# Substitutions in a nanobody directed at a bacterial thioredoxin family protein

A cysteine, the first of the Cys-x-x-Cys pair characteristic of thioredoxins, is the most distinctive residue of the site examined here. The target is a bacterial thioredoxin family protein, possibly a single domain of it, and the binder is a 122-residue nanobody. All structures are computed, and every statement about binding is a prediction drawn from a modeled interface, not a measurement.

Target sequence: MAPKSGAAIQVMGTGCASCHTLLENTQEAVRSLGLNVDVEYVQDMATIAGYGVMSLPALVVHGKVVSTGKVLKPAQIEALLKDGKE

Starting nanobody: EVQLQASGGGLVQAGGSLRLSCAASGSIYNPYTLAWYRQSPGKERELVAKSIRGITYYADSVKGRFTISNDAAKNTVDLQMNSLKPEDTAVYYCNAIFRGKYGDGPYHTIVWGQGTQVTVSS

Predicted complex (target, then binder):
């Protein structure tokens, strides 16, 4: 039930190009929605395992894993962030 | 699919040595990253050592005492632990990251091994 401690929006990855693309797209989506939050980039595999993530890159919103193994486009991320506002 | 099996744990006196081994099973073994983590009771799991394409990194607490090595012929990743201290007592886990292929979802797949207990007595 309780989400993990951490930033409201987290991108998880290995530092590879596709993982950085998800990070950049997430930052763009945050700016586009006018949200005043920082996007945390998480690379520690123990932390990632604590969320039950088994595929990278991943997007976590308010402690809930909303995407794994995909590089979402900004519009897709915006939709997920709107759903996660509740 | 690849599965990991960690072994080599046990009870050892402070100052002693132990070698952990993480064997891969499955039809394909081509990891992007190989790593060892450990977890003491009541603490978070922490990185001990990792290897990315042969480039190694060690936590400060083990640097100079532990050595990670990879044997592609045996499909193992080993952790040589020397000059062991009671604070090294933990469950040790191996971890591998593989690149996904054939465009079916994940870009990288994360695999964890079962843990092996290391106990260092004074």
């Amino acid at each position: 039930m309780a989400p993990k401690s951490g930033a409201a929006i987290q991108v998880m990855g290995t530092g590879c190009a596709s993982c950085h693309t998800l990070l950049e797209n997430t930052q763009e989506a945050v700016r586009s929605l006018g949200l005043n939050v920082d996007v945390e980039y998480v690379q520690d595999m123990a932390t990632i395992a604590g969320y039950g993530v088994m595929s990278l890159p991943a997007l976590v919103v308010h402690g809930k894993v909303v995407s794994t193994g995909k590089v979402l486009k900004p519009a897709q991320i915006e939709a997920l962030l709107k759903d996660g506002k509740e | 699919e690849v599965q990991l099996q960690a072994s080599g744990g046990g009870l050892v006196q402070a100052g002693g040595s132990l070698r952990l081994s993480c064997a891969a099973s499955g039809s394909i073994y081509n990891p992007y990253t190989l790593a060892w983590y450990r977890q003491s009771p009541g603490k978070e799991r922490e990185l001990v050592a990792k290897s990315i394409r042969g480039i190694t990194y060690y936590a400060d607490s083990v640097k100079g005492r532990f050595t990670i090595s990879n044997d592609a012929a045996k499909n193992t990743v080993d952790l040589q632990m020397n000059s062991l201290k009671p604070e090294d007592t933990a469950v040790y886990y191996c971890n591998a990251i593989f690149r996904g292929k054939y465009g079916d979802g994940p870009y990288h797949t994360i695999v964890w091994g079962q843990g092996t207990q290391v106990t260092v007595s004074s």

Residues are numbered sequentially along each chain, not by an antibody numbering scheme. Every substitution is in the binder and is made on the current lead, meaning the best design up to that point. The starting nanobody is the first lead, although it cannot be placed on the target with confidence.

## 1. Y32->W, P106->Y and I110->L

For the variant with Y32->W in CDR1 and P106->Y and I110->L in CDR3, the predicted strength of binding shrinks. Two positions gain bulkier aromatic side chains, and the third exchanges one aliphatic shape for another. Neither design has a reliable pose, so there are no contacts to explain the decline. The starting nanobody remains the lead.

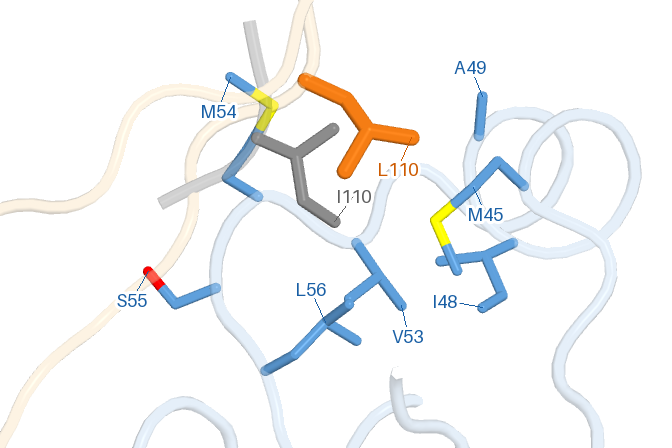
Close-up of I110->L with target M45, M54 and L56, showing the old side chain in gray, the new one in orange and target residues in blue. Here and below, any dashes link polar atoms that lie close in one sampled model; the discussion ignores those that don't recur across predictions.

## 2. H108->F

When introduced into CDR3, H108->F improves predicted binding to the target. A credible pose now emerges, in which F108 packs against target T14, C16, C19 and L56 and forms a backbone-to-backbone hydrogen bond with L56. Two cysteines and a leucine make a largely nonpolar surface, which probably suits a phenyl ring better than the polar imidazole of histidine. This design becomes the current lead.

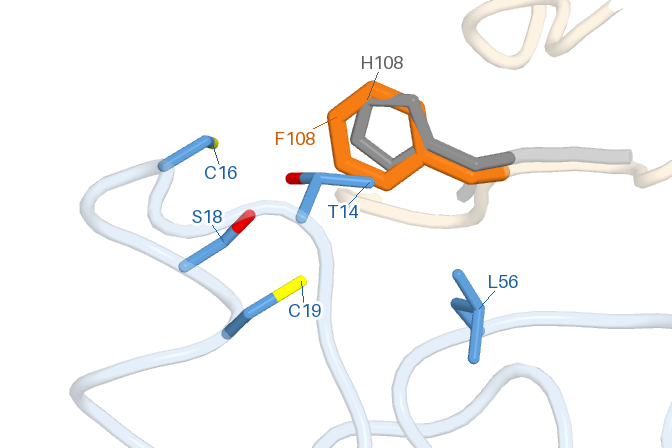
Close-up of H108->F with target T14, C16, C19 and L56.

## 3. N95->T, Y107->G and F108->W

If the binder takes on N95->T, Y107->G and F108->W, all in CDR3, its engagement with the target will likely be preserved. W108 keeps target C16 and L56, including the backbone hydrogen bond, but loses T14 and C19. G107 only grazes target L56 and G69, whereas the tyrosine lies against G69 and K70.

T95 packs on target M45, which N95 hardly reaches. Binder Y37 also gains a hydrogen bond to target D44, while binder I110 loses M45. These gains and losses may cancel, and the lead is unchanged.

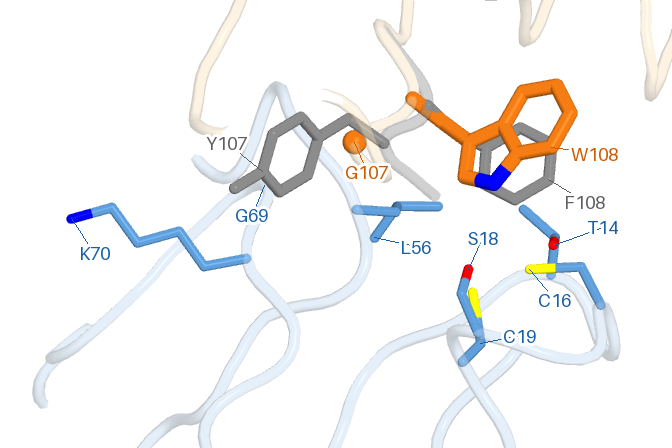
Close-up of F108->W and Y107->G with target C16, C19, L56, G69 and K70.

## 4. I97->T, P106->S and I110->V

Carrying I97->T, P106->S and I110->V in CDR3, the modeled complex appears far less stable than that of the current lead, and no dependable pose remains. In the lead, I97 rests on target M45 and P106 just brushes target S18. I110 packs against target M45, M54 and L56, and its backbone hydrogen-bonds to that of M54.

The substitutions put a hydroxyl beside a methionine, free the loop from a proline's constraint and shorten a hydrophobic side chain. Any of these could contribute, and none is kept.

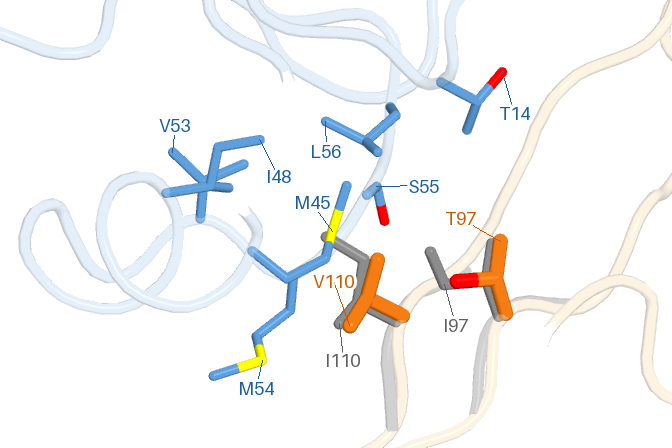
Close-up of I110->V and I97->T, laid onto the earlier design's pose, with target M45, M54 and L56.

## 5. I110->Y

Of the current lead and the I110->Y variant, the better predicted binder is the lead, by a wide margin. This one substitution is enough to erase the confident pose. The isoleucine sits among target M45, M54 and L56, where a long, rigid ring with a polar tip probably fits poorly. Such a misfit could also disturb the backbone pairing with M54. I110 is retained.

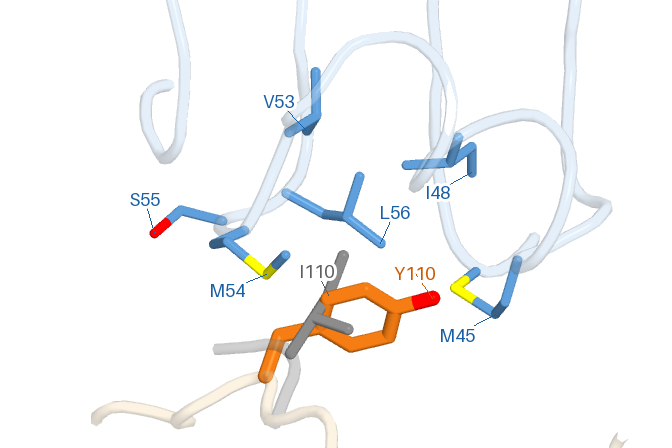
Close-up of I110->Y, laid onto the earlier design's pose, with target M45, M54 and L56.

## 6. I110->L

Introduced alone, I110->L is a large setback for predicted binding, and the binder again has no reliable placement. Leucine matches isoleucine in size and hydrophobicity but branches one carbon farther from the backbone. The cluster of target M45, M54 and L56 therefore seems to select for shape as well as nonpolar character. Isoleucine's preference for an extended backbone may also support the hydrogen bond to M54. The lead stands.

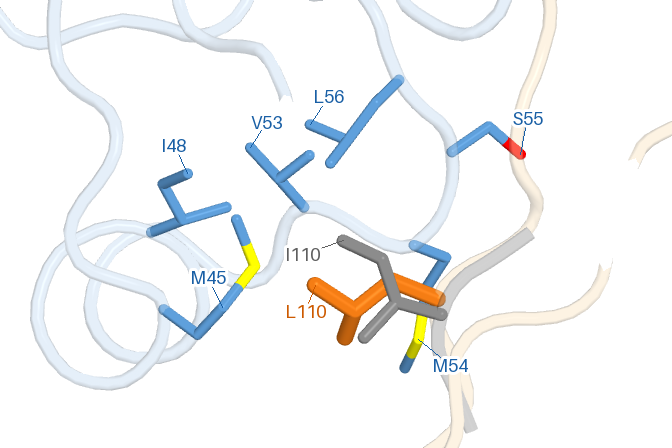
Close-up of I110->L with target M45, V53, M54 and L56.

## 7. I97->V

For the I97->V variant, the computed strength of binding grows. This CDR3 residue loses one carbon but still packs on target M45. Nearby, binder N95 now packs on M45 too, and framework Y37 gains a hydrogen bond to target D44. The smaller side chain may let the binder settle closer while remaining nonpolar, a property that the similarly sized threonine of design 4 lacks. V97 joins F108 in the current lead.

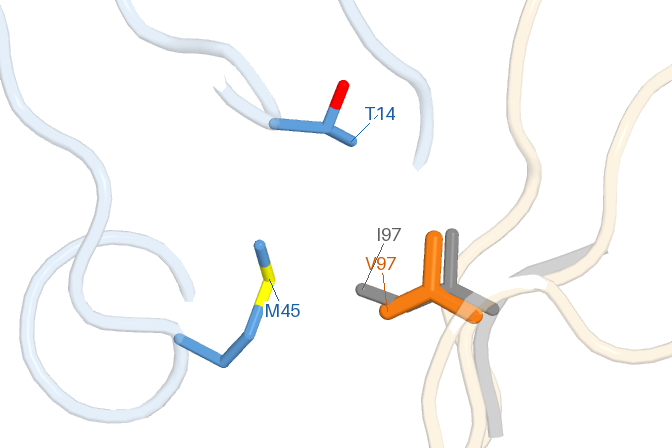
Close-up of I97->V with target T14 and M45.

## 8. Y32->E, K101->R and Y107->T

When introduced together, Y32->E in CDR1 and K101->R and Y107->T in CDR3 impair predicted binding. In the lead, Y107 spreads over target P57, K70 and V71, whereas the small T107 reaches only G69. E32 keeps the tyrosine's contact with target T14 but brings a charge to it. Position 101 makes no consistent contact as either lysine or arginine.

Lost packing and a partly buried carboxylate are both plausible costs, which this design cannot separate. The substitutions are dropped.

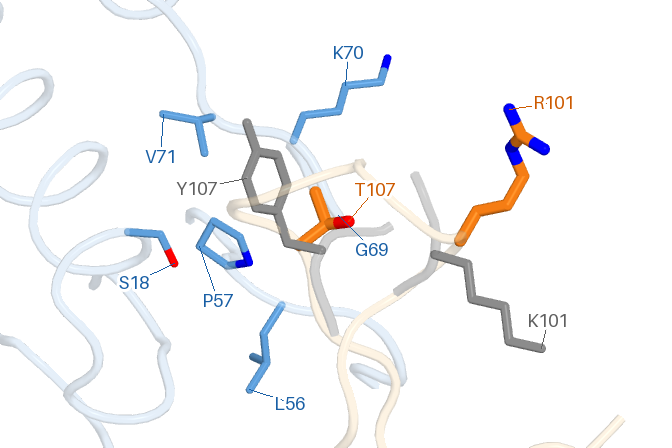
Close-up of Y107->T and K101->R with target P57, G69, K70 and V71.

## 9. P106->L, F108->A and I110->F

If CDR3 takes on P106->L, F108->A and I110->F, engagement with the target will likely be severely impaired. The model no longer settles on a pose. In the lead, P106 lies against target S55 and G69, F108 covers the cysteine pair, and I110 sits among M45, M54 and L56. Alanine removes the ring from the cysteines, while phenylalanine adds one where tyrosine is already disfavored. Either could account for the loss, as might replacing the proline. The lead is kept.

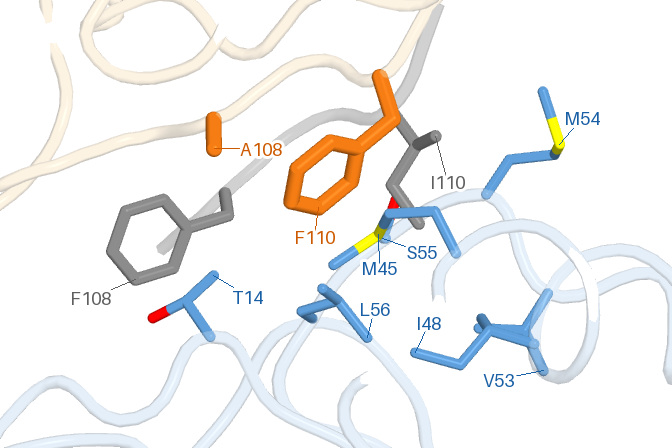
Close-up of I110->F and F108->A, laid onto the earlier design's pose, with target T14, M45, M54 and L56.

## 10. N95->G, F108->V and I110->F

Carrying N95->G, F108->V and I110->F, the predicted complex appears much less stable than that of the current lead, and its geometry is uncertain. Glycine removes a side chain that packs on target M45. Valine is nonpolar but probably too short to span target T14, C16, C19 and L56 as F108 does. Because I110 is also replaced, the cost of each CDR3 substitution is unknown. None is carried forward.

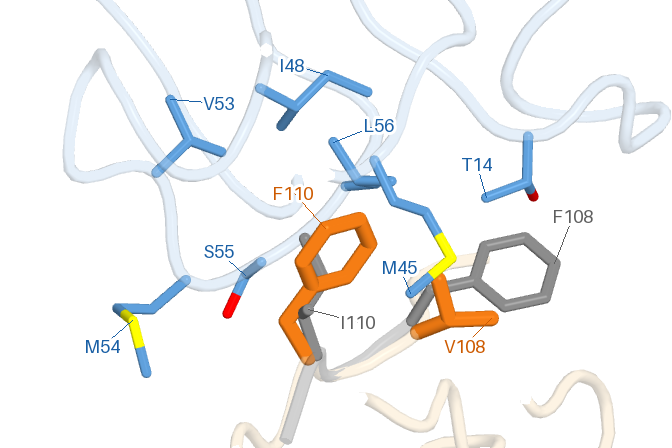
Close-up of I110->F and F108->V with target T14, M45, M54 and L56.

## 11. Y32->L, I52->R and I55->R

Of the current lead and the variant with Y32->L in CDR1 and I52->R and I55->R in CDR2, the better predicted binder is the variant. L32 keeps the tyrosine's packing on target T14 and adds C16, extending the nonpolar cover of that cysteine. R52 donates a hydrogen bond to the backbone of T14, where I52 has no lasting contact. Position 55 stays clear of the target, and binder Y37 loses its bond to target D44.

The new contacts around T14 are a plausible source of the gain, though no substitution is tested alone. All three enter the current lead.

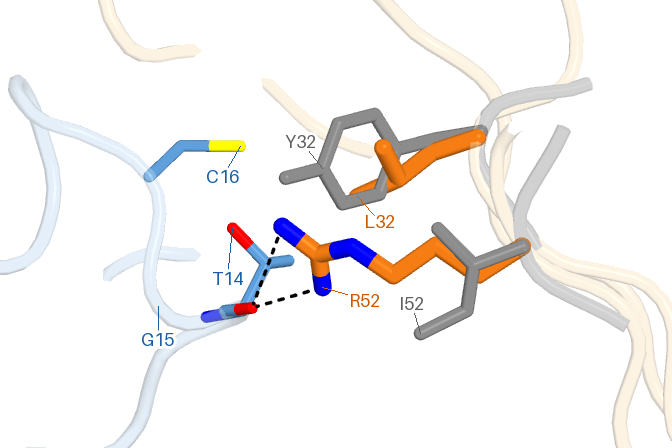
Close-up of Y32->L and I52->R with target T14, G15 and C16.

## 12. P106->Y

Introduced into CDR3, P106->Y is a setback for predicted binding. In this lead, the proline packs against target S18 and V71. The tyrosine keeps S18 and adds a hydrogen bond to it through its own backbone, but gives up V71. The new bond evidently does not offset the cost, which may come from the lost nonpolar contact or a less constrained loop. P106 is retained.

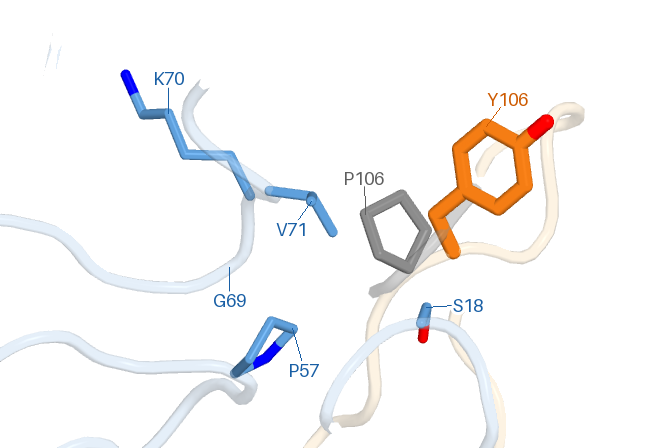
Close-up of P106->Y with target S18, P57 and V71.

## 13. Y29->S

For the Y29->S variant, the predicted strength of binding persists. Neither side chain at this CDR1 position touches the target consistently, which likely explains why removing a whole ring matters so little. Elsewhere, binder W112 gains packing on target M54, and binder P106 loses target S18. The lead keeps Y29.

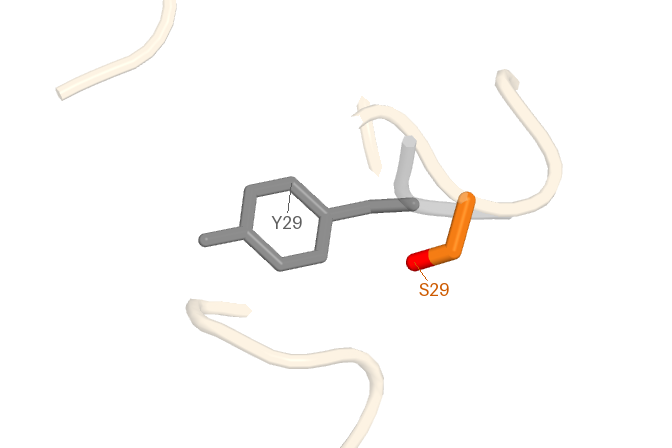
Close-up of Y29->S, with no target residue near enough to be drawn.

## 14. R52->L, F108->Q and I110->L

When introduced into this binder, R52->L, F108->Q and I110->L greatly impair predicted binding and leave no trustworthy pose. L52 has no side-chain donor for the backbone of target T14, and Q108 offers a polar amide to the nonpolar patch around target C16, C19 and L56. I110->L alone abolishes the pose in design 6, so this result says little about the other two substitutions. The lead is unchanged.

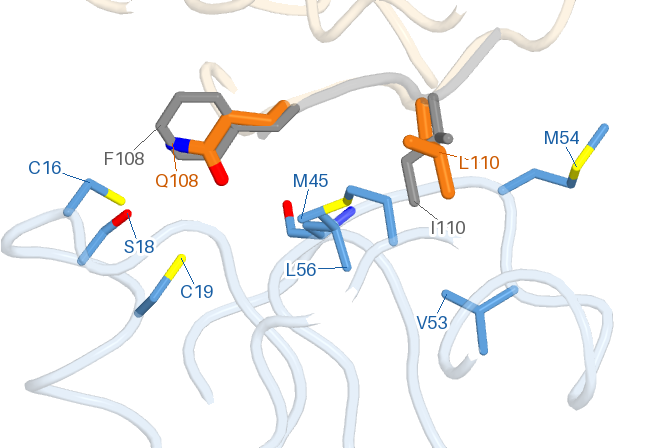
Close-up of F108->Q and I110->L with target C16, C19, M45, M54 and L56.

## 15. L34->Y

If the binder takes on L34->Y in CDR1, its engagement with the target will likely be preserved. Neither residue makes a steady target contact, but other contacts shift. Binder Y37 regains its hydrogen bond to target D44, P106 gains target G69, and Y107 takes over target S18 from P106. Binder R52 loses its bond to the T14 backbone, which suggests that this bond is dispensable when other contacts form. The lead keeps L34.

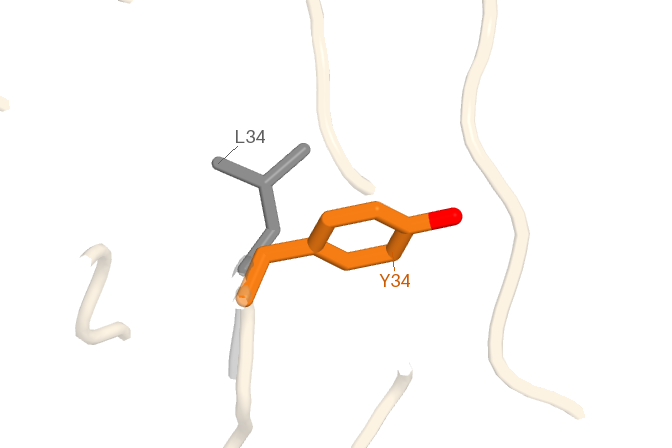
Close-up of L34->Y, with no target residue within drawing range.

## 16. R52->K

Carrying R52->K in CDR2, the modeled complex appears less stable than that of the current lead. Lysine keeps both the positive charge and the hydrogen bond to the backbone of target T14, so the contacts do not explain the difference. Arginine's flat guanidinium group, with its several donors, may simply fit this loop better. R52 stays.

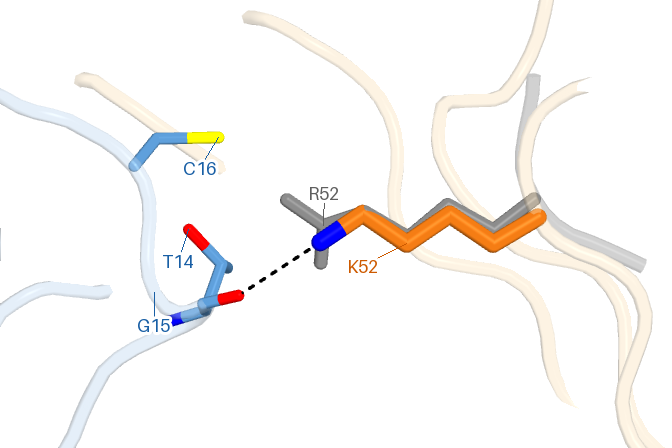
Close-up of R52->K with target T14, G15 and C16.

## 17. Y29->S, T33->S and Y58->E

Of the current lead and the variant with Y29->S and T33->S in CDR1 and Y58->E in CDR2, neither is predicted to be the better binder. None of these positions holds a contact with the target before or after, which probably explains the tolerance even of a new charge. As in design 13, binder W112 gains target M54 and binder P106 loses target S18. The substitutions are not adopted.

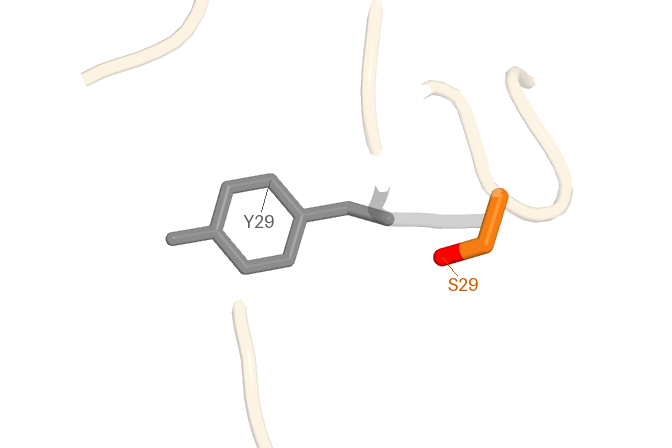
Close-up of Y29->S, with no target residue close enough to appear.

## The best design

The best design overall is design 11, which carries Y32->L, I52->R, I55->R, I97->V and H108->F. It is predicted to bind far better than the starting nanobody, although confidence in its interface is only moderate.

Final sequence: EVQLQASGGGLVQAGGSLRLSCAASGSIYNPLTLAWYRQSPGKERELVAKSRRGRTYYADSVKGRFTISNDAAKNTVDLQMNSLKPEDTAVYYCNAVFRGKYGDGPYFTIVWGQGTQVTVSS

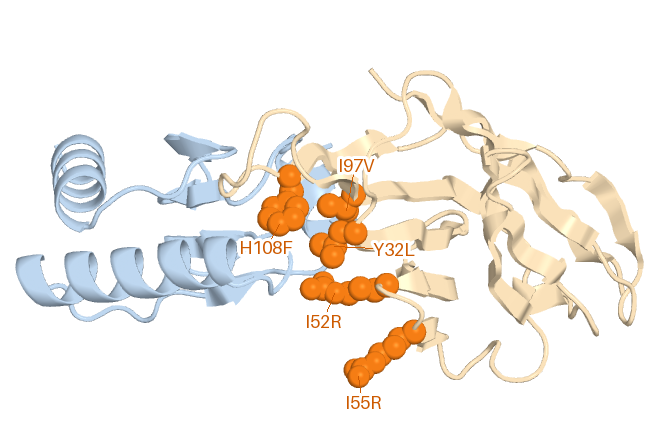
The whole final complex, with the target in pale blue, the binder in pale orange and side chains that differ from the start as orange spheres.

## What this target wants from a binder

The predictions favor two hydrophobic anchors in CDR3, each reinforced by a backbone hydrogen bond. Position 108 calls for a large aromatic ring over target C16, C19 and L56, with phenylalanine preferred to histidine and tryptophan tolerated in one combination. Position 110 calls for isoleucine against target M45, M54 and L56. Every replacement tried there accompanies a worse prediction, including leucine and tyrosine on their own.

Around these anchors, the models favor a small nonpolar valine at 97 against target M45, proline at 106 near target S18 and V71, and arginine over lysine at 52 beside target T14. Leucine at 32 and tyrosine at 107 add packing, though neither is tested in isolation. The binder's framework completes the interface: Y37 hydrogen-bonds to the backbone of target M45, Y37 and W112 pack on M45 and A46, W112 also reaches A49, and binder R45 lies against target A46.

The predictions argue against changing the shape of I110, and more tentatively against small or polar residues at 108. Substitutions at binder positions 29, 33, 34 and 58, which lack steady target contacts, offer no predicted gain. Throughout, the models appear to reward close nonpolar fit more reliably than an added side-chain hydrogen bond.